Q: The target is a TetR family transcriptional regulator from Paracoccaceae, and the binder is a 72-residue minibinder.
Target sequence: MSRPRSVPDAKVMSVVRKLLASGGERAASFAAVSQAAGLAGSSLVQRYGSRQGMVRAALVDGWSDLMARTEAAAGAAPRGAKGGTGFLKQLERGGGDLIALLAPRQRDPALRDLAEGWRARVEAELALRIGTGEGQKPARARDAATLAFAAWLGRLLWQQAGPGGATGLKLKTIVRGRG
Starting binder sequence: MEMEELLEKLFRLIRKYREKHGDNSDDAEFFGSVFYSIEALFGGDFDSIDKSRRKRLIKIMKRIIKYLKKKL
How are the effects known?

A: They are computed, not measured: a model predicts each complex, and the interface scores of those predictions are compared.

Q: The first round puts E29H and L41M, both on helix 2, into the starting design. What happens?

A: The pair is strongly disfavored by the calculation, so the starting design remains the running best. E29's side chain hydrogen-bonds to the target's backbone at G168 and L169; H29 reaches the backbone of T167 instead. M41 keeps its own backbone hydrogen bond to the target's R105 and its packing on L153, but loses L102. Poorer contact at both positions probably contributes, though the pair can't be split.

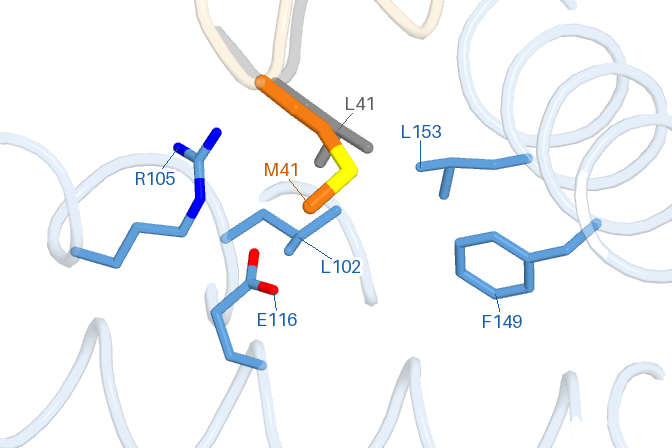
Close-up of L41M, with the old side chain in gray, the new one in orange and the target's L102, R105, E116, F149 and L153 in blue. Each close-up shows one of several predicted models, with close polar atoms joined by dashes; only those that persist from model to model count as bonds in the text.

Q: What about E29M on helix 2 with R53D on helix 3, again on the starting design?

A: Predicted affinity falls sharply, and the pair is dropped. M29 still packs on the target's G168 and L169 but can't make glutamate's hydrogen bonds to their backbone. R53 forms a salt bridge with the target's E123; D53 pairs with R119 instead and sits near E116, a like charge. The likely cost is lost polar pairing, but which mutation matters more is unknown.

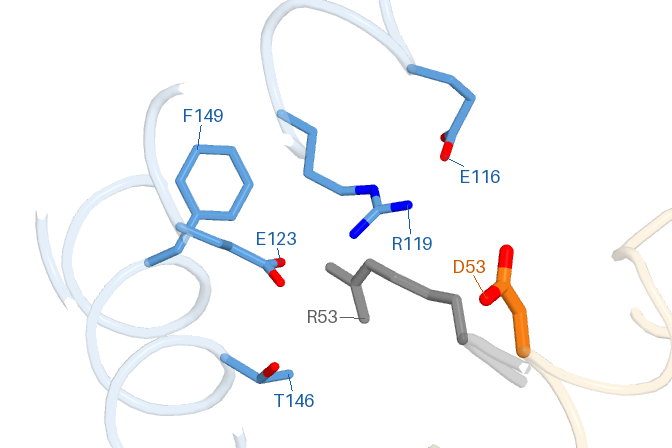
Close-up of R53D near the target's E116, R119, E123, T146 and F149.

Q: Next come S33W on helix 2 and R56N on helix 3, on the same running best.

A: Together they are computed to be highly unfavorable, and neither is kept. S33 lies against the target's A151 and G154 and hydrogen-bonds to the backbone of A151 and R155, while R56 hydrogen-bonds to T146. The model finds no reliable placement for the variant, so its new contacts can't be read. Tryptophan's bulk may not fit where serine sits so close, but R56N could also contribute.

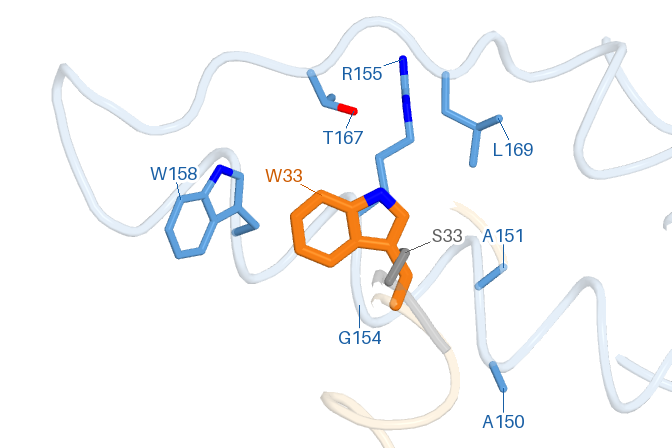
Close-up of S33W beside the target's A150, A151, G154, R155, W158, T167 and L169.

Q: And S33E, paired with D45L in the loop after helix 2?

A: Again there is a large drop in predicted affinity, and the running best stands. Glutamate is larger than serine and brings a charge to the close contact with A151 and G154. D45 starts with a salt bridge to the target's R112, which leucine can't form. Either change could hurt, and since this complex isn't modelled with confidence either, the contacts don't settle it.

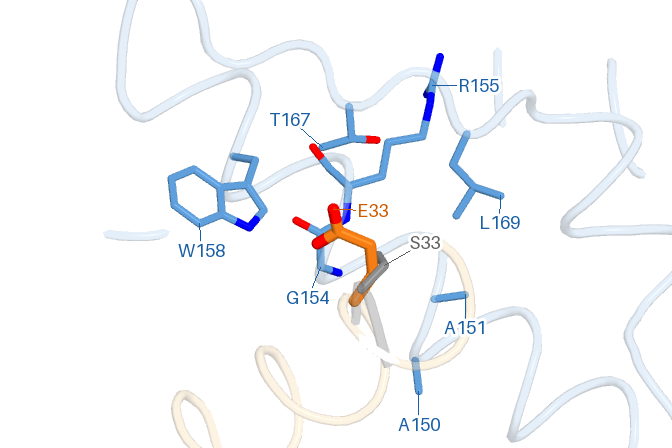
Close-up of S33E beside the target's A150, A151, G154, R155, W158, T167 and L169.

Q: K59R on helix 3 is tried alone. The positive charge stays; does anything change?

A: Yes, it is favored by the calculation, and K59R joins the running best. Both lysine and arginine form a salt bridge with the target's D143, so the listed contacts don't explain the gain. Arginine's broader charged group may suit that aspartate better.

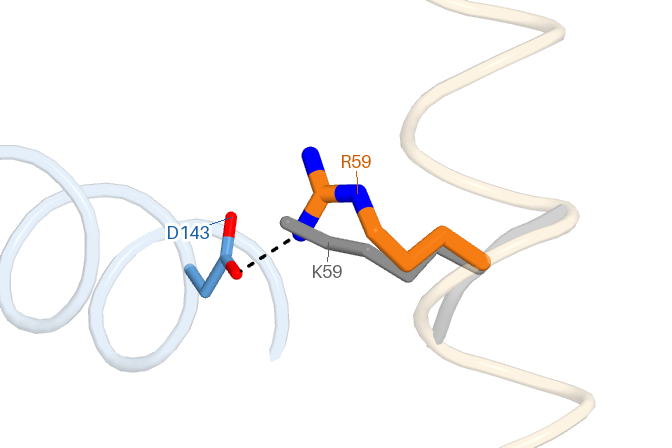
Close-up of K59R and the target's D143.

Q: With K59R in place, D26H and D27W change two neighboring acids on helix 2. What is the result?

A: This pair is computed to be very unfavorable and is rejected. D26 and D27 both form salt bridges with the target's R178, and D26 also packs on T173. H26 scarcely meets L169, and W27 finds no lasting contact. The binder's F30 and Y67 lose touch with R178 and G179 as well. Removing two negative charges facing an arginine is a plausible cause.

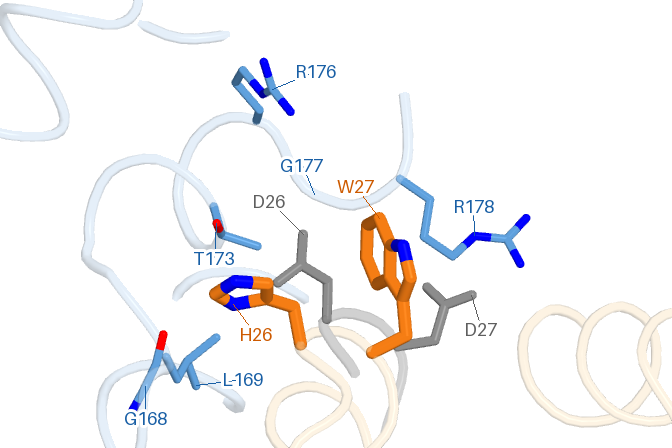
Close-up of D26H and D27W near the target's G168, L169, T173, R176, G177 and R178.

Q: F30L is next, a single mutation on helix 2 that swaps an aromatic side chain for a smaller greasy one.

A: Predicted affinity falls steeply, and F30 stays. The phenylalanine packs on the target's L147, A151, L169, I174, G177 and R178; the leucine holds only L169 and G177. A new salt bridge between the binder's R63 and D143 doesn't make up for that. With no other mutation present, the loss belongs to F30L, probably because leucine fills less of this pocket.

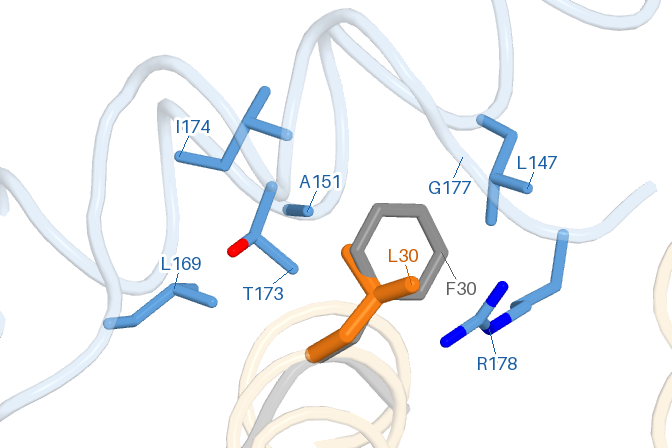
Close-up of F30L among the target's L147, A151, L169, T173, I174, G177 and R178.

Q: Now V34I on helix 2 and I60F on helix 3, both enlarging a hydrophobic side chain.

A: The calculation strongly disfavors them, and the running best is unchanged. V34 packs on the target's L147, A150 and A151, and I60 on D143 and T146. No trustworthy pose emerges for the variant, so crowding from the added bulk is only a possibility, at either position.

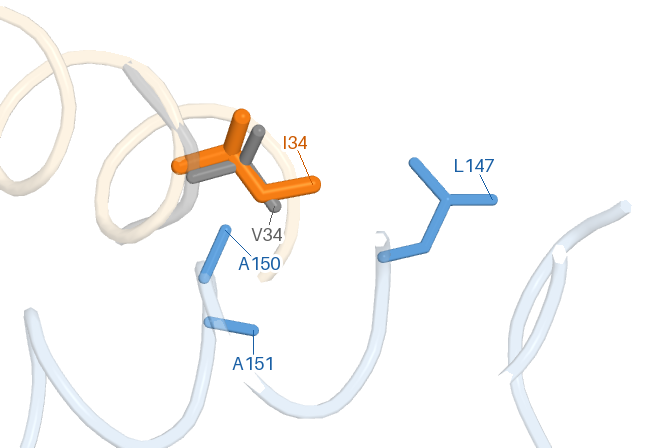
Close-up of V34I beside the target's L147, A150 and A151.

Q: What do R18K on helix 1 and L41R on helix 2 do?

A: They are computed to be strongly unfavorable, and both are discarded. R18 has no steady target contact and keeps its charge type as lysine. L41 packs on the target's L102 and L153, so a charged arginine there is the likelier problem, especially with R105 nearby. The variant's pose is unreliable, however, and the pair was not separated.

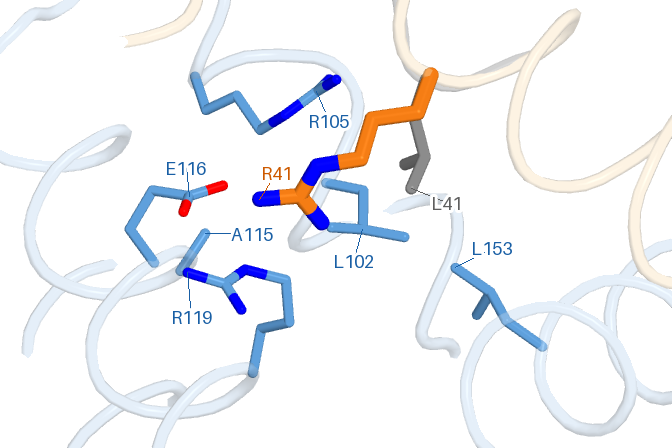
Close-up of L41R, laid onto the earlier design's pose, near the target's L102, R105, A115, E116, R119 and L153.

Q: Still on the design with K59R, D26E lengthens an acid and A40Y adds a large aromatic side chain, both on helix 2.

A: Predicted affinity rises, and both mutations are carried forward. E26 keeps the salt bridge with R178, adds one with R176 and hydrogen-bonds to T173. A40 hardly meets the target, whereas Y40 packs on L102 and L157 and makes a backbone hydrogen bond to R105. The binder's L41 gives up L102 in exchange. Longer reach and added aromatic surface plausibly help, but their shares are unknown.

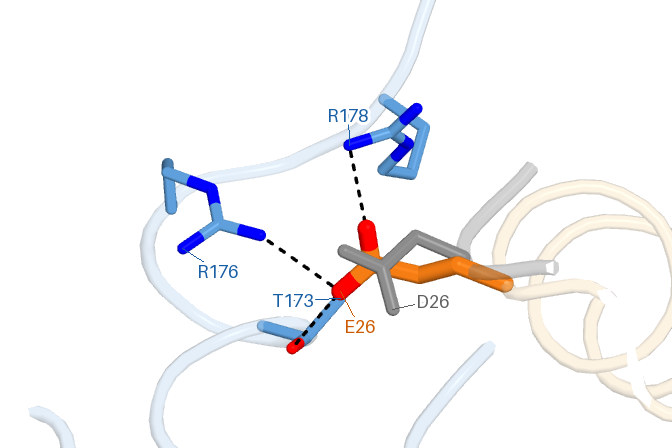
Close-up of D26E with the target's T173, R176 and R178.

Q: On that new running best, F30W and Y36N alter two aromatic positions on helix 2.

A: The result is a large fall in predicted affinity, so F30 and Y36 remain. W30 keeps most of the phenylalanine's packing but loses T173. Y36 packs on the target's L157 and W158, and N36 keeps only W158. Asparagine is a smaller, polar replacement for an aromatic ring, which may explain part of the loss; the tryptophan may also fit less well.

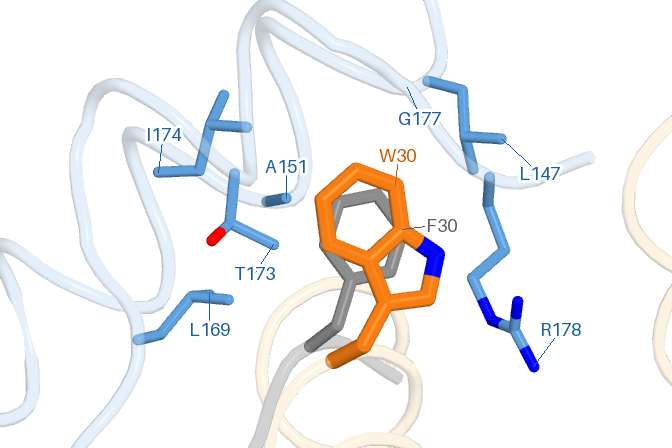
Close-up of F30W among the target's L147, A151, L169, T173, I174, G177 and R178.

Q: S37A and Y40F each remove a hydroxyl from helix 2. Does that matter?

A: Together they are computed to be neutral, and the running best keeps S37 and Y40. A37 loses serine's hydrogen bond to the backbone of the target's A150 but still packs on A150 and L153. F40 retains packing on L102 and L157 and the backbone bond to R105. Neither hydroxyl seems essential, although small opposing effects could be hidden in the pair.

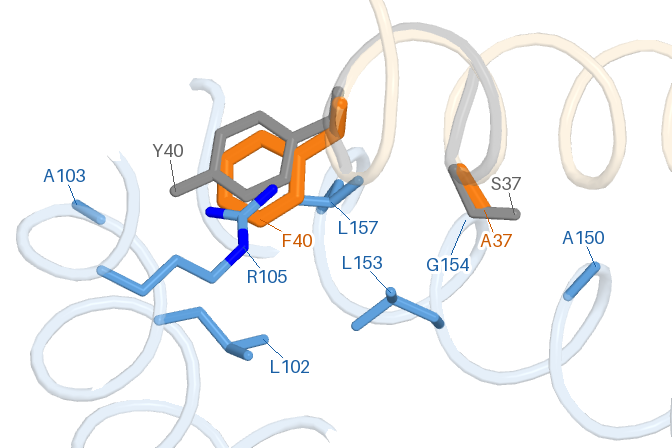
Close-up of Y40F and S37A near the target's L102, A103, R105, A150, L153, G154 and L157.

Q: E26Q and D27L take the negative charge from both neighbors on helix 2. What follows?

A: The pair is disfavored by the calculation, plainly though less drastically than many earlier ones, and is not kept. Q26 holds its hydrogen bond to T173 and gains others to the backbone of G168 and K170, but loses the salt bridges with R176 and R178. L27 packs on R178 without pairing with its charge. The lost charge pairing probably outweighs the new hydrogen bonds.

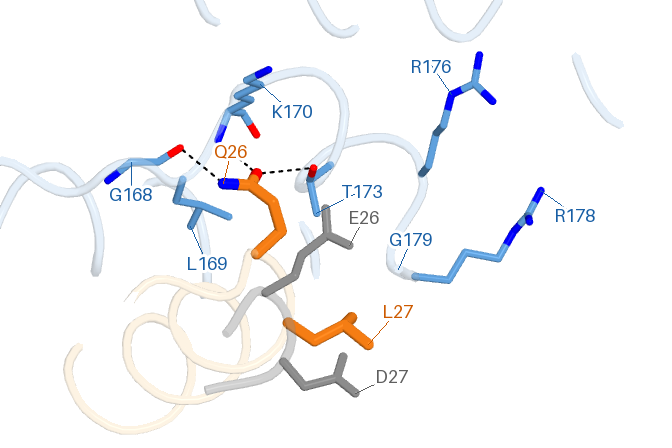
Close-up of E26Q and D27L near the target's G168, L169, K170, T173, R176, R178 and G179.

Q: V34A trims a side chain on helix 2, while F42Y adds a hydroxyl near its end.

A: These are computed to be favorable together, and both enter the running best. A34 drops L147 but still packs on A150 and A151. F42 only grazes the target; Y42 hydrogen-bonds to E116 and R119 and packs on E116. Nearby, the binder's I38 gains A150 and I60 gains L147. The tyrosine's new polar contacts are a reasonable source of the gain, but V34A could share in it.

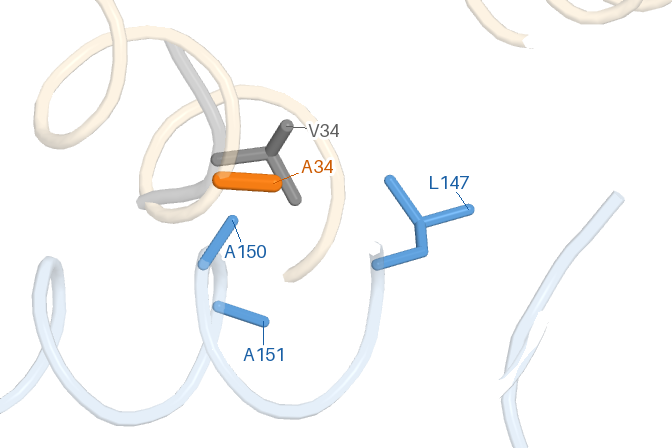
Close-up of V34A beside the target's L147, A150 and A151.

Q: Y40F returns on this updated design, now with D45R in the loop.

A: The calculation sees essentially no change, so the design stays as it is. F40 loses packing on R105 but keeps L102, L157 and the backbone hydrogen bond. D45 by now has only a loose contact with R112; R45 packs on that residue despite the like charges of R112 and R105. That packing may offset the repulsion.

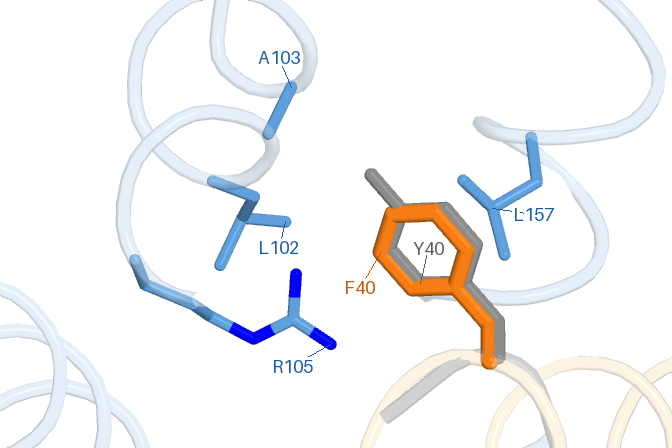
Close-up of Y40F near the target's L102, A103, R105 and L157.

Q: D27S and F30Y are tried together on helix 2. How do they fare?

A: Predicted affinity barely moves, and neither is adopted. S27 replaces a salt bridge to R178 with a hydrogen bond. Y30 retains all of the phenylalanine's packing, adds T173 and hydrogen-bonds to the backbone of I174. The gain at position 30 may balance the lost charge at 27, though the pair can't show that.

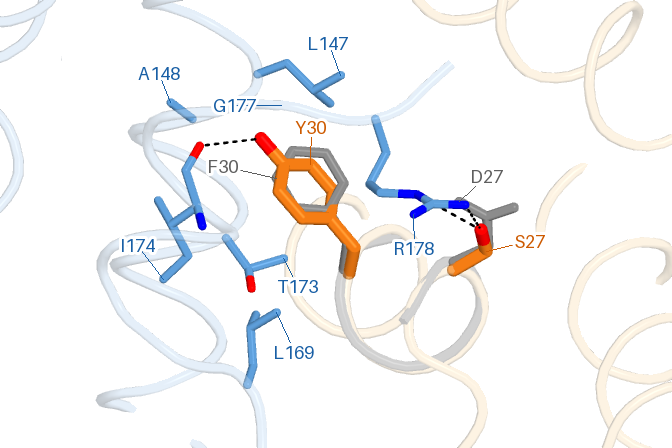
Close-up of F30Y and D27S near the target's L147, A148, L169, T173, I174, G177 and R178.

Q: And Y40F on its own?

A: It is computed to be neutral, so Y40 stays. Phenylalanine gives up packing on R105 but keeps L102, L157 and the backbone hydrogen bond. With the mutation isolated, the aromatic ring appears to matter more here than the hydroxyl.

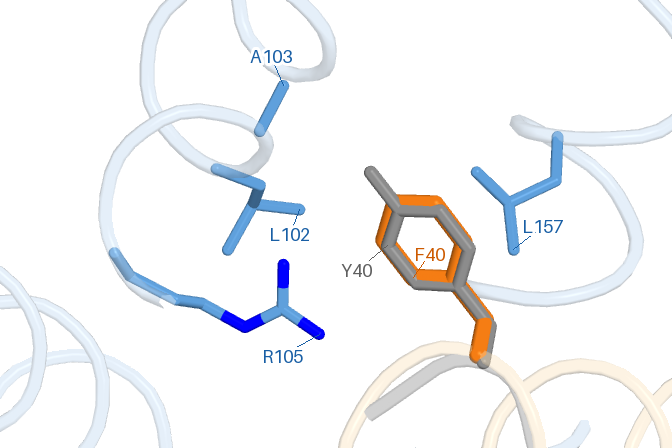
Close-up of Y40F alone, near the target's L102, A103, R105 and L157.

Q: Which design is the overall best, then?

A: It is the starting design plus D26E+V34A+A40Y+F42Y+K59R, and its predicted affinity is far higher than the start's.
Final binder sequence: MEMEELLEKLFRLIRKYREKHGDNSEDAEFFGSAFYSIEYLYGGDFDSIDKSRRKRLIRIMKRIIKYLKKKL

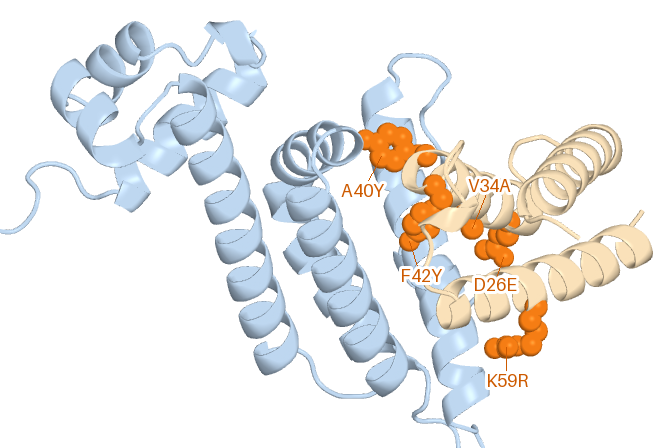
The whole final complex, with the target in pale blue, the binder in pale orange and the side chains that differ from the start as orange spheres.

Q: What does this target want from a binder?

A: The predictions favor a helix 2 that is acidic at one end and aromatic or greasy along its length. Positions 26 and 27 face R176 and R178 and suit acids: removing both charges is unfavorable each time, though serine at 27 is tolerated alongside F30Y. Position 29 suits glutamate, which reaches the backbone of G168 and L169; both replacements fail, each with a partner.

Position 30 needs a large aromatic side chain. Leucine alone is clearly poor and tyrosine is tolerated beside D27S, while tryptophan remains in doubt because it was tested with Y36N. Position 33 seems to need something small against A151 and G154, and position 34 accepts alanine. Larger side chains at either fail, but always in pairs.

Position 40 wants an aromatic ring over L102 and L157, with or without a hydroxyl. Position 41 appears to suit leucine, and tyrosine at 42 can reach E116 and R119. On helix 3, arginine at 59 suits D143, the clearest single gain, and arginine at 53 pairs with E123.

What to avoid is bulk against the small residues A151 and G154, a shrunken side chain at 30, and the loss of negative charge facing R176 and R178.